# Side-chain chemistry at a minibinder interface with a Streptomyces primase/polymerase

This site on the Streptomyces DNA primase/polymerase bifunctional N-terminal domain-containing protein posed a mixed chemical problem. Charged side chains, hydrophobic patches and exposed backbone lay close together, so a binder had to cover nonpolar surface without leaving polar groups unpaired. All structures and binding effects described here were computed, not measured.

Target sequence: MEDAVQVSGWERQLAVAYWLLSAARDRDVARREWLTHGAALLACGGIFSAVRMPGDLVRAAAQTADEAEVNGFLRRALDGGPVIHSRYADHYYVLVPGSTAWRRPPRAFPGLECLGRDCFLGVPAVDRTEPKGRAYWAVPMDSPGELCDPRLVWAVVRLAQQRHRAAEAAEPADERT

Starting 63-residue minibinder: MKEELIKEAREIAKELKKKGKLSKGKAEKFIDLLAELALEFAGDPDKYPYGDFEEIPAIKVER

Backbone model:
Amino acid sequence: MEDAVQVSGWERQLAVAYWLLSAARDRDVARREWLTHGAALLACGGIFSAVRMPGDLVRAAAQTADEAEVNGFLRRALDGGPVIHSRYADHYYVLVPGSTAWRRPPRAFPGLECLGRDCFLGVPAVDRTEPKGRAYWAVPMDSPGELCDPRLVWAVVRLAQQRHRAAEAAEPADERT
Amino acid sequence: MKEELIKEAREIAKELKKKGKLSKGKAEKFIDLLAELALEFAGDPDKYPYGDFEEIPAIKVER
Repeated sequence: MEDAVQVSGWERQLAVAYWLLSAARDRDVARREWLTHGAALLACGGIFSAVRMPGDLVRAAAQTADEAEVNGFLRRALDGGPVIHSRYADHYYVLVPGSTAWRRPPRAFPGLECLGRDCFLGVPAVDRTEPKGRAYWAVPMDSPGELCDPRLVWAVVRLAQQRHRAAEAAEPADERT
Repeated sequence: MKEELIKEAREIAKELKKKGKLSKGKAEKFIDLLAELALEFAGDPDKYPYGDFEEIPAIKVER
């Protein structure tokens, strides 16, 4: 019983890594990139695509700037679906099915974009789950192929827009007098 | 040589950062250069100059 749980968790993490490597142009290269600098370039548009969310969009939706609280919000709002946080670029990459279509960003968040066919994403090694360095899994991929539901991603975006507008409406219009 | 690979990769990274995307040929070359650099530094990963490239975590290819 105890051994089966340990093997299951390790086997699941290994299976996630193998699943991700099927998006690599060359699996040996991607493994070296993971070992050398902690992230590998994987092709989008096939087994997964990514919705790039600017950090200010995600913080607006979560109503907090605390990194751990934002990650908790994303885990709940996306029903445990996988999210990469690129800390240096201040972008969250929400992994979605490869067929996901995304057309235009809302005016409030022009950096919102879907990275599909003709895009490549630096994906951190599966064990990079701590908020350290350049990029890490803000919400880990729990099982191979487990991706975010695009409807939930849209709900996060709508929530960010609503909360952004509410904050602007609360600003005193005559403060300058 | 390694130094030329790094120089070329840096030039493409600057273009990507400035323009937000690369032509298909440039993107393929950039990906190949980064793969070659990972190979060249596999024995000494602490020397990998990824700071120049990791600020651009995604590559978009223009048509």

Mutations always refer to the binder. Each mutant was built on, and compared with, the best design so far.

## The second helix and the paired strand

A35I+K60R altered a helix alanine resting on target V29 and a strand lysine salt-bridged to target E113. With these mutations introduced, the predicted affinity of the binder fell. No reliable complex emerged, leaving the responsible mutation unidentified.

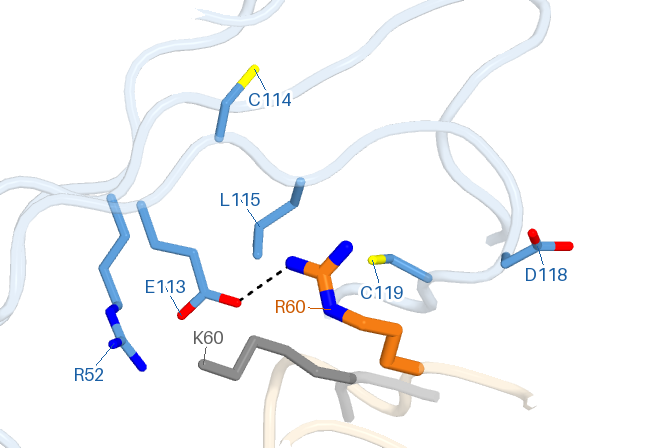
K60R beside target E113, L115 and C119, with the old side chain gray, the new one orange and target residues blue. Each close-up shows one of several predicted models, with close polar atoms joined by dashes; the text counts only contacts that most of the models share.

D32S+A38L+E54F+A58G replaced the aspartate paired with target R25 and residues touching target E33, R134 and Y93, respectively. Relative to the starting design, the set was predicted to disfavor complex formation. The binding geometry was uncertain, although losing the salt bridge may have contributed.

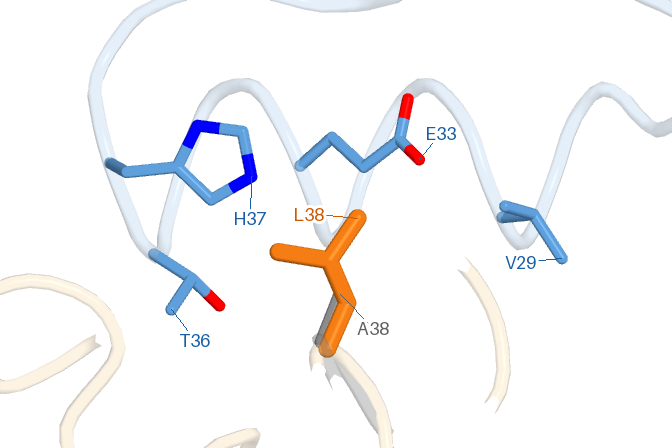
A38L, overlaid on the earlier pose, near target V29, E33, T36 and H37.

The binder was next changed by Y48H+P57I+I59W+V61H. The tyrosine had touched target T36 and H37, while the other three made backbone hydrogen bonds with target G122, F120 and D118. What followed for modelled binding was impairment. No dependable pose was found; larger side chains may have disturbed the backbone pairing.

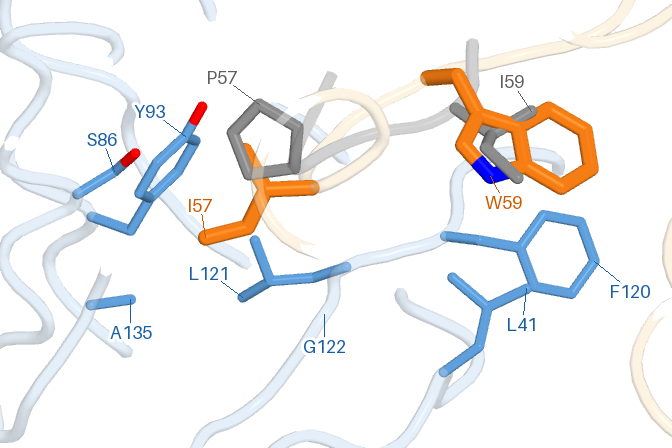
P57I and I59W among target L41, Y93, F120 and G122.

D32Y+A38N+Y48T+K60F removed the charges paired with target R25 and E113 and altered residues contacting target E33, T36 and H37. In their presence, computed binding appeared diminished. New contacts could not be assigned, but neither aromatic replacement could have preserved a salt bridge.

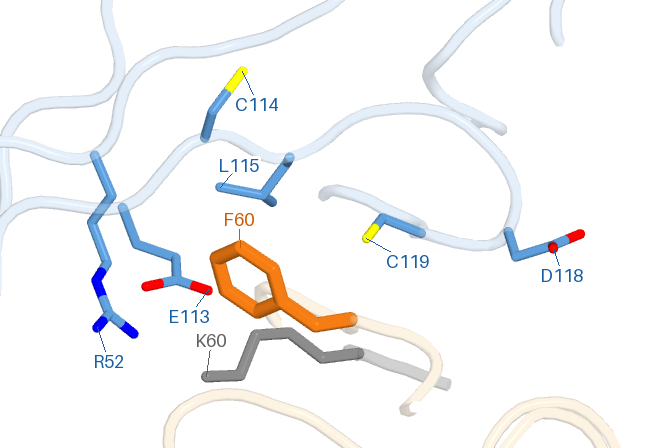
K60F near target R52, E113, L115 and C119.

E28Q+L34V+A35I+E54D changed two helix residues that grazed target R25, E33 and L41, along with those against target V29 and R134. With this set introduced, predicted affinity dropped. The complex was too uncertain to explain why such conservative changes were unfavorable.

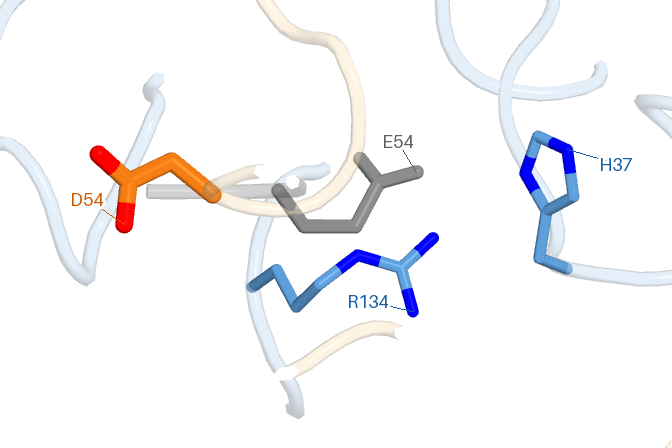
E54D, superimposed on the earlier pose, with target H37 and R134.

## The helix face and the following loop

D32Y+P45D replaced the partner of target R25 and a loop proline lying against target T36. Compared with the starting design, the pair seemed to disfavor association in the model. No clear pose resulted; a lost charge pair and a looser loop were both plausible causes.

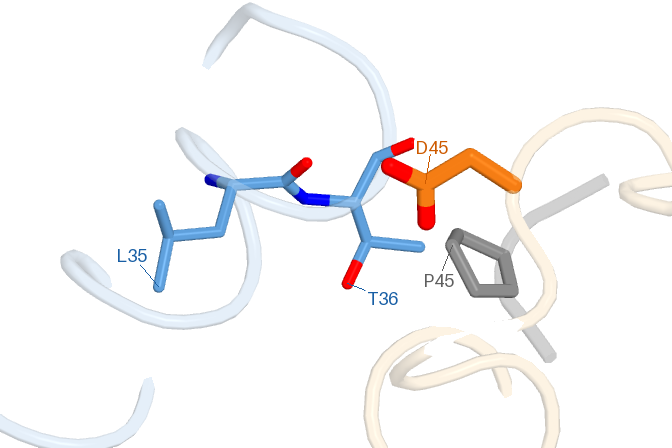
P45D beside target L35 and T36.

I31V+A38K+E55D+I59H changed an isoleucine against target R25 and F120, an alanine against target E33, a glutamate brushing target A89, and the strand isoleucine on target L41. The predicted consequence was impaired binding. The placement was unresolved, though reduced hydrophobic packing at the two isoleucine positions offered one explanation.

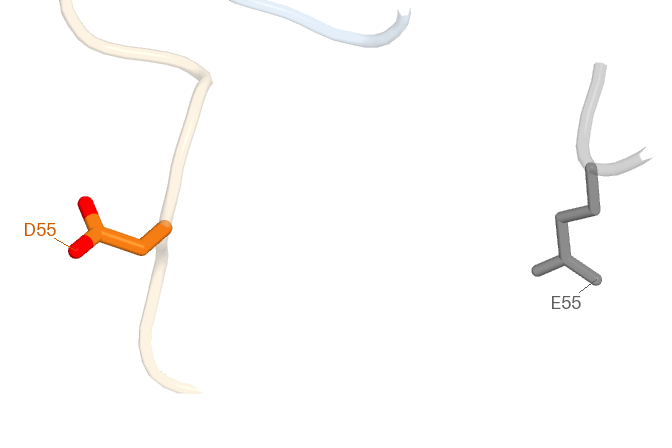
E55D, overlaid on the earlier pose, with no target residue near enough to draw.

L39Q+Y48I exchanged a helix leucine lying on target R32 and the loop tyrosine against target T36 and H37. In the presence of this pair, predicted binding appeared greatly enhanced, and both mutations were carried forward. The new side chains only grazed those same partners, but binder Y50 gained a hydrogen bond to target H37. Removing the bulky ring may have let the helix and loop settle closer, and glutamine may have suited the charged arginine better than leucine did. The two contributions were not separated.

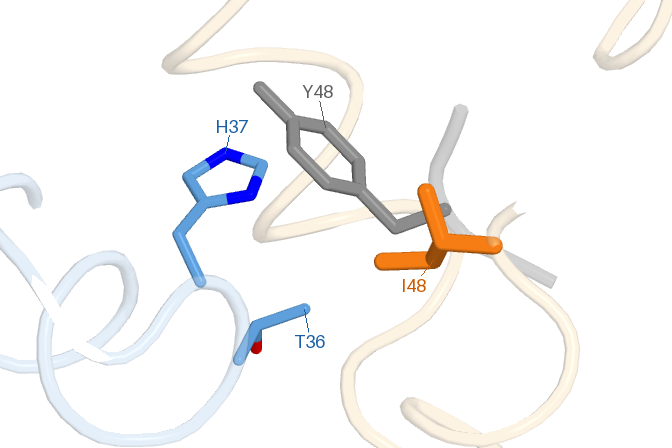
Y48I next to target T36 and H37.

A35L+A38V+E54K+V61R was built on this new background. Binder A35 lightly touched target V29 and E33, while binder A38 nestled among target R32, E33, T36 and H37. The glutamate had no stable partner, and the valine lay on target D118 and F120. With these mutations introduced, computed affinity fell sharply. No trustworthy complex was obtained; crowding at the enclosed position 38 was one possibility.

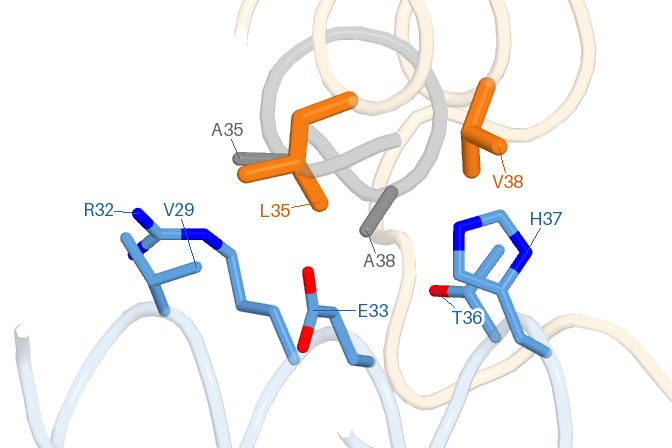
A38V and A35L, laid onto the earlier pose, facing target V29, R32, E33, T36 and H37.

Y50R+I59V replaced the tyrosine hydrogen-bonded to target H37 and shortened the isoleucine on target L41. Relative to the best design so far, the pair was predicted to strongly disfavor complex formation. Without a reliable structure, the loss could reflect the missing phenol, thinner strand packing or both.

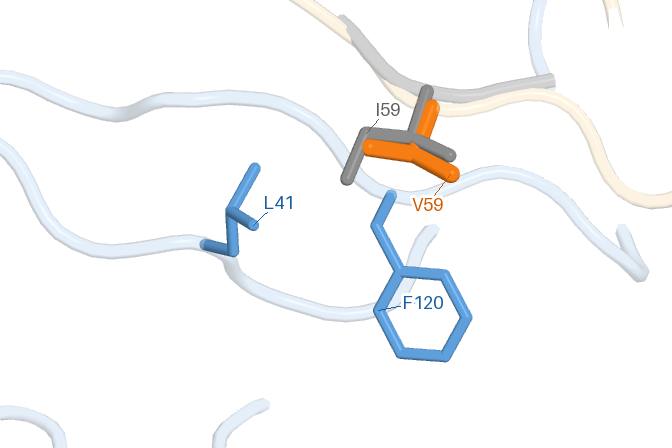
I59V beside target L41 and F120.

## The strand entrance and its flanking contacts

The binder was then changed by I12L+E54F+P57D+K60R. The first two positions had no persistent target contact, the proline made a backbone hydrogen bond with target G122, and the lysine paired with target E113. What followed for predicted binding was enhancement, and this mutant became the best design so far.

Binder D57 kept the backbone bond, formed a salt bridge with target R52 and hydrogen-bonded to target H91 and Y93. Binder F54 lay against target Y88 and R134, binder R60 kept the salt bridge and reached the backbone of target C114, and binder L12 still had no stable partner. Binder A58 shifted from target Y93 to L121. A carboxylate satisfying several polar groups seemed the likeliest source of the gain, although it was not tested alone.

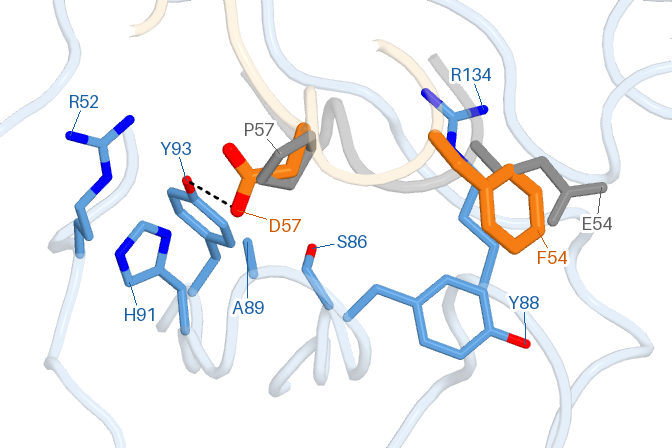
P57D and E54F among target R52, Y88, H91, Y93 and R134.

F54E+R60K restored two starting residues, removing the ring on target Y88 and R134 and the arginine bonded to target E113 and C114. In their presence, modelled binding appeared enhanced, and both were retained. Binder E54 touched target Y88, while binder K60 paired with target E113 and lay along L115 and C119, despite the nearby positive charge of target R52. These contacts did not clearly explain the gain, but the result suggested that the preceding improvement had not depended on the E54F+K60R pair.

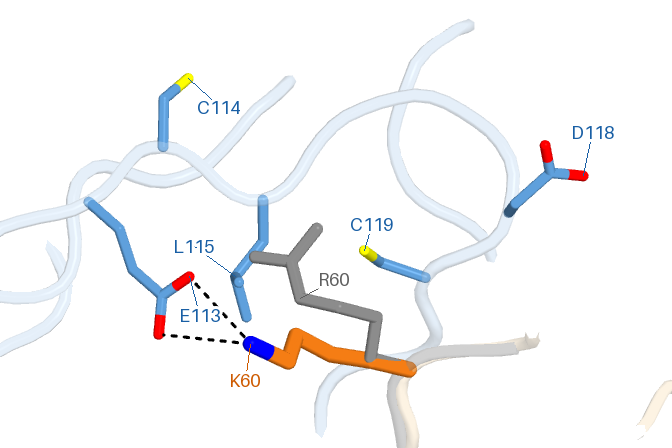
R60K alongside target E113, C114, L115 and C119.

I31K+Y50F+I59Y+K60R altered two isoleucines that together covered target L41 and F120, the tyrosine bonded to target H37, and the lysine paired with target E113. With this set introduced, predicted affinity fell steeply. The model gave no credible arrangement. Charge or extra bulk on the hydrophobic patch, and loss of the hydroxyl at position 50, were possible causes.

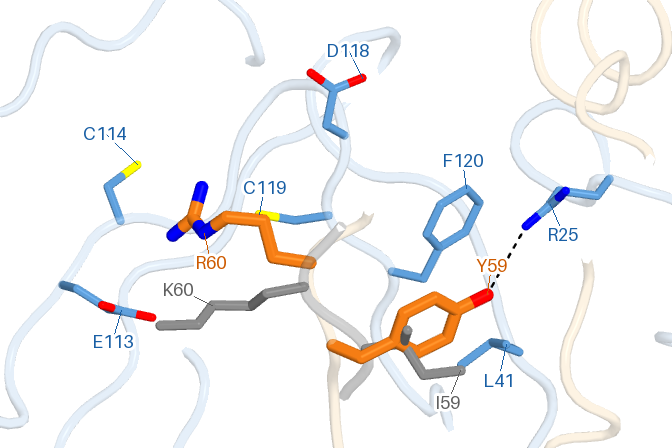
K60R and I59Y near target L41, E113, C119 and F120.

A38I+A42Q+Y50E+E54Q replaced the closely enclosed helix alanine, an alanine grazing target T36, the tyrosine on target H37 and R134, and the glutamate on target Y88. Against the best design so far, the set seemed to strongly disfavor the computed complex. Binder I38 touched only target E33 and H37, binder E50 had no lasting contact, and both glutamines kept their predecessors' partners. Backbone hydrogen bonds from binder positions 34 and 38 to target H37 and T36 disappeared, and binder R63 approached the like-charged target R117. The branched side chain may have displaced the helix, compounding the loss of the tyrosine.

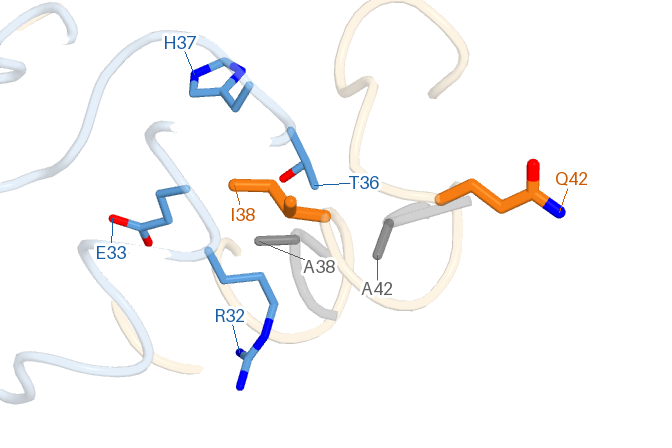
A38I and A42Q facing target R32, E33, T36 and H37.

E54Y+D57L changed the glutamate on target Y88 and the aspartate engaging target R52, H91 and Y93. What followed for predicted binding was severe impairment. Binder Y54 moved to target R134. Binder L57 kept the backbone bond and contacted target S86, Y93 and A135, but the salt bridge and side-chain hydrogen bonds were gone. Nonpolar packing, even with some contacts gained elsewhere, apparently could not replace that network.

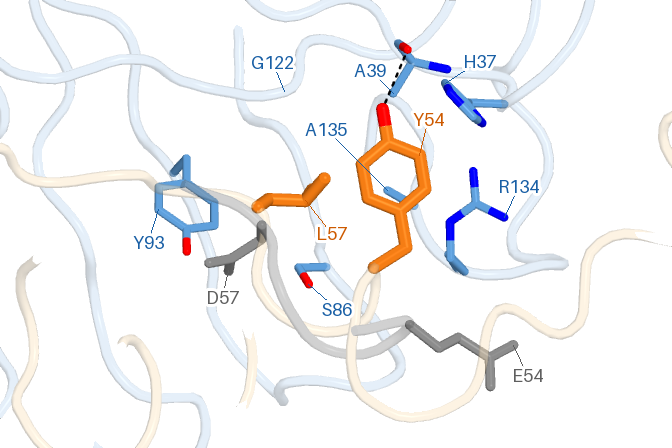
D57L and E54Y among target S86, Y93, G122, R134 and A135.

A35R+E54F+D57L+K60R replaced the same two acidic residues, the alanine near target V29 and E33, and the lysine at target E113. In their presence, modelled binding appeared greatly diminished. No contacts could be read with confidence, but the result was again consistent with a need for the carboxylate at position 57.

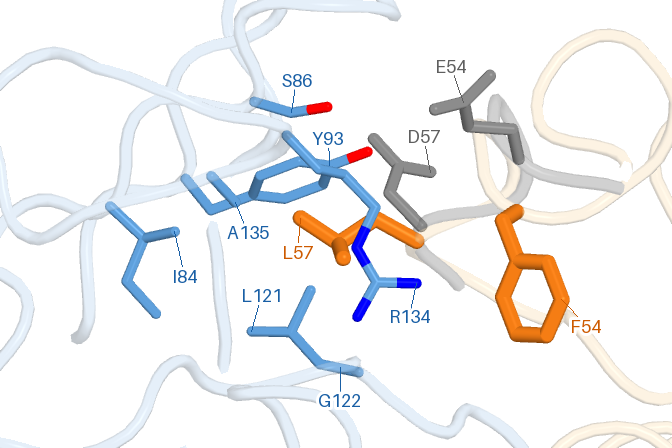
D57L and E54F near target S86, Y93, L121 and R134.

Y50E+D57H exchanged the hydrogen-bonding partner of target H37 and the salt-bridge partner of target R52. With the pair introduced, predicted affinity dropped markedly. The pose was indeterminate, though each mutation probably disrupted a polar anchor.

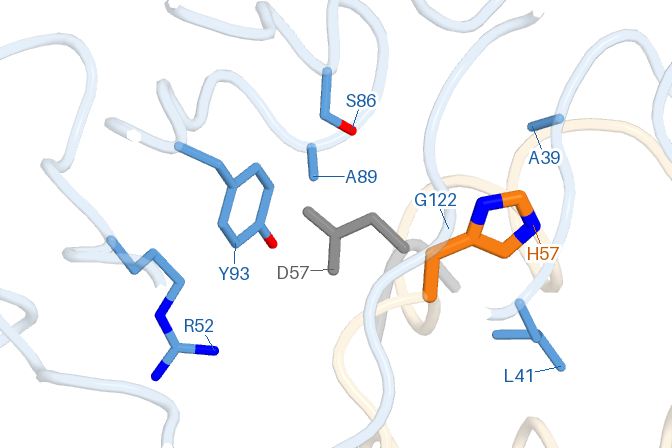
D57H beside target R52, S86, A89 and Y93.

## What the target favored

The best design overall came from the F54E+R60K step and differed from the start by I12L+L39Q+Y48I+P57D. It was predicted to bind far better than the start, with a confidently modelled interface.

Its sequence: MKEELIKEARELAKELKKKGKLSKGKAEKFIDLLAELAQEFAGDPDKIPYGDFEEIDAIKVER

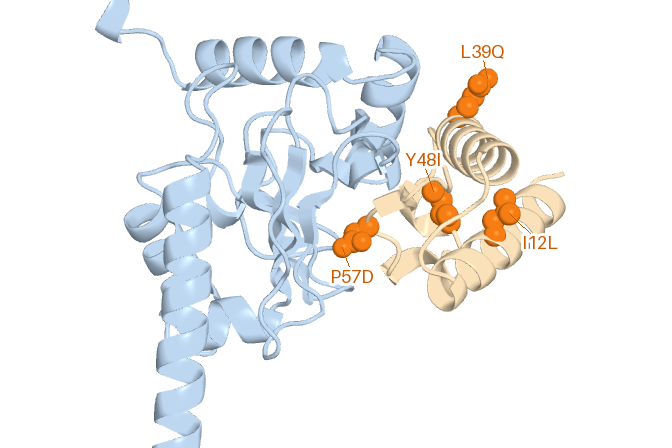
The whole complex, with the target pale blue, the binder pale orange and side chains differing from the start as orange spheres.

The predictions favored a binder whose backbone at positions 57, 59 and 61 paired with target G122, F120 and D118, led by an aspartate at 57 facing target R52, H91 and Y93. Binder I31, I59 and V61 covered the hydrophobic patch at target L41 and F120, flanked by salt bridges from binder D32 and K60 to target R25 and E113. Along the target helix, the favored combination was a small alanine at 38, glutamine at 39, isoleucine at 48 and a tyrosine at 50 bonded to target H37.

Mutants that enlarged binder A35 or A38, replaced binder D32, Y50 or I59, or removed the carboxylate at 57 all had weaker predicted binding. The predictions favored avoiding these changes, although each was tested only alongside other mutations.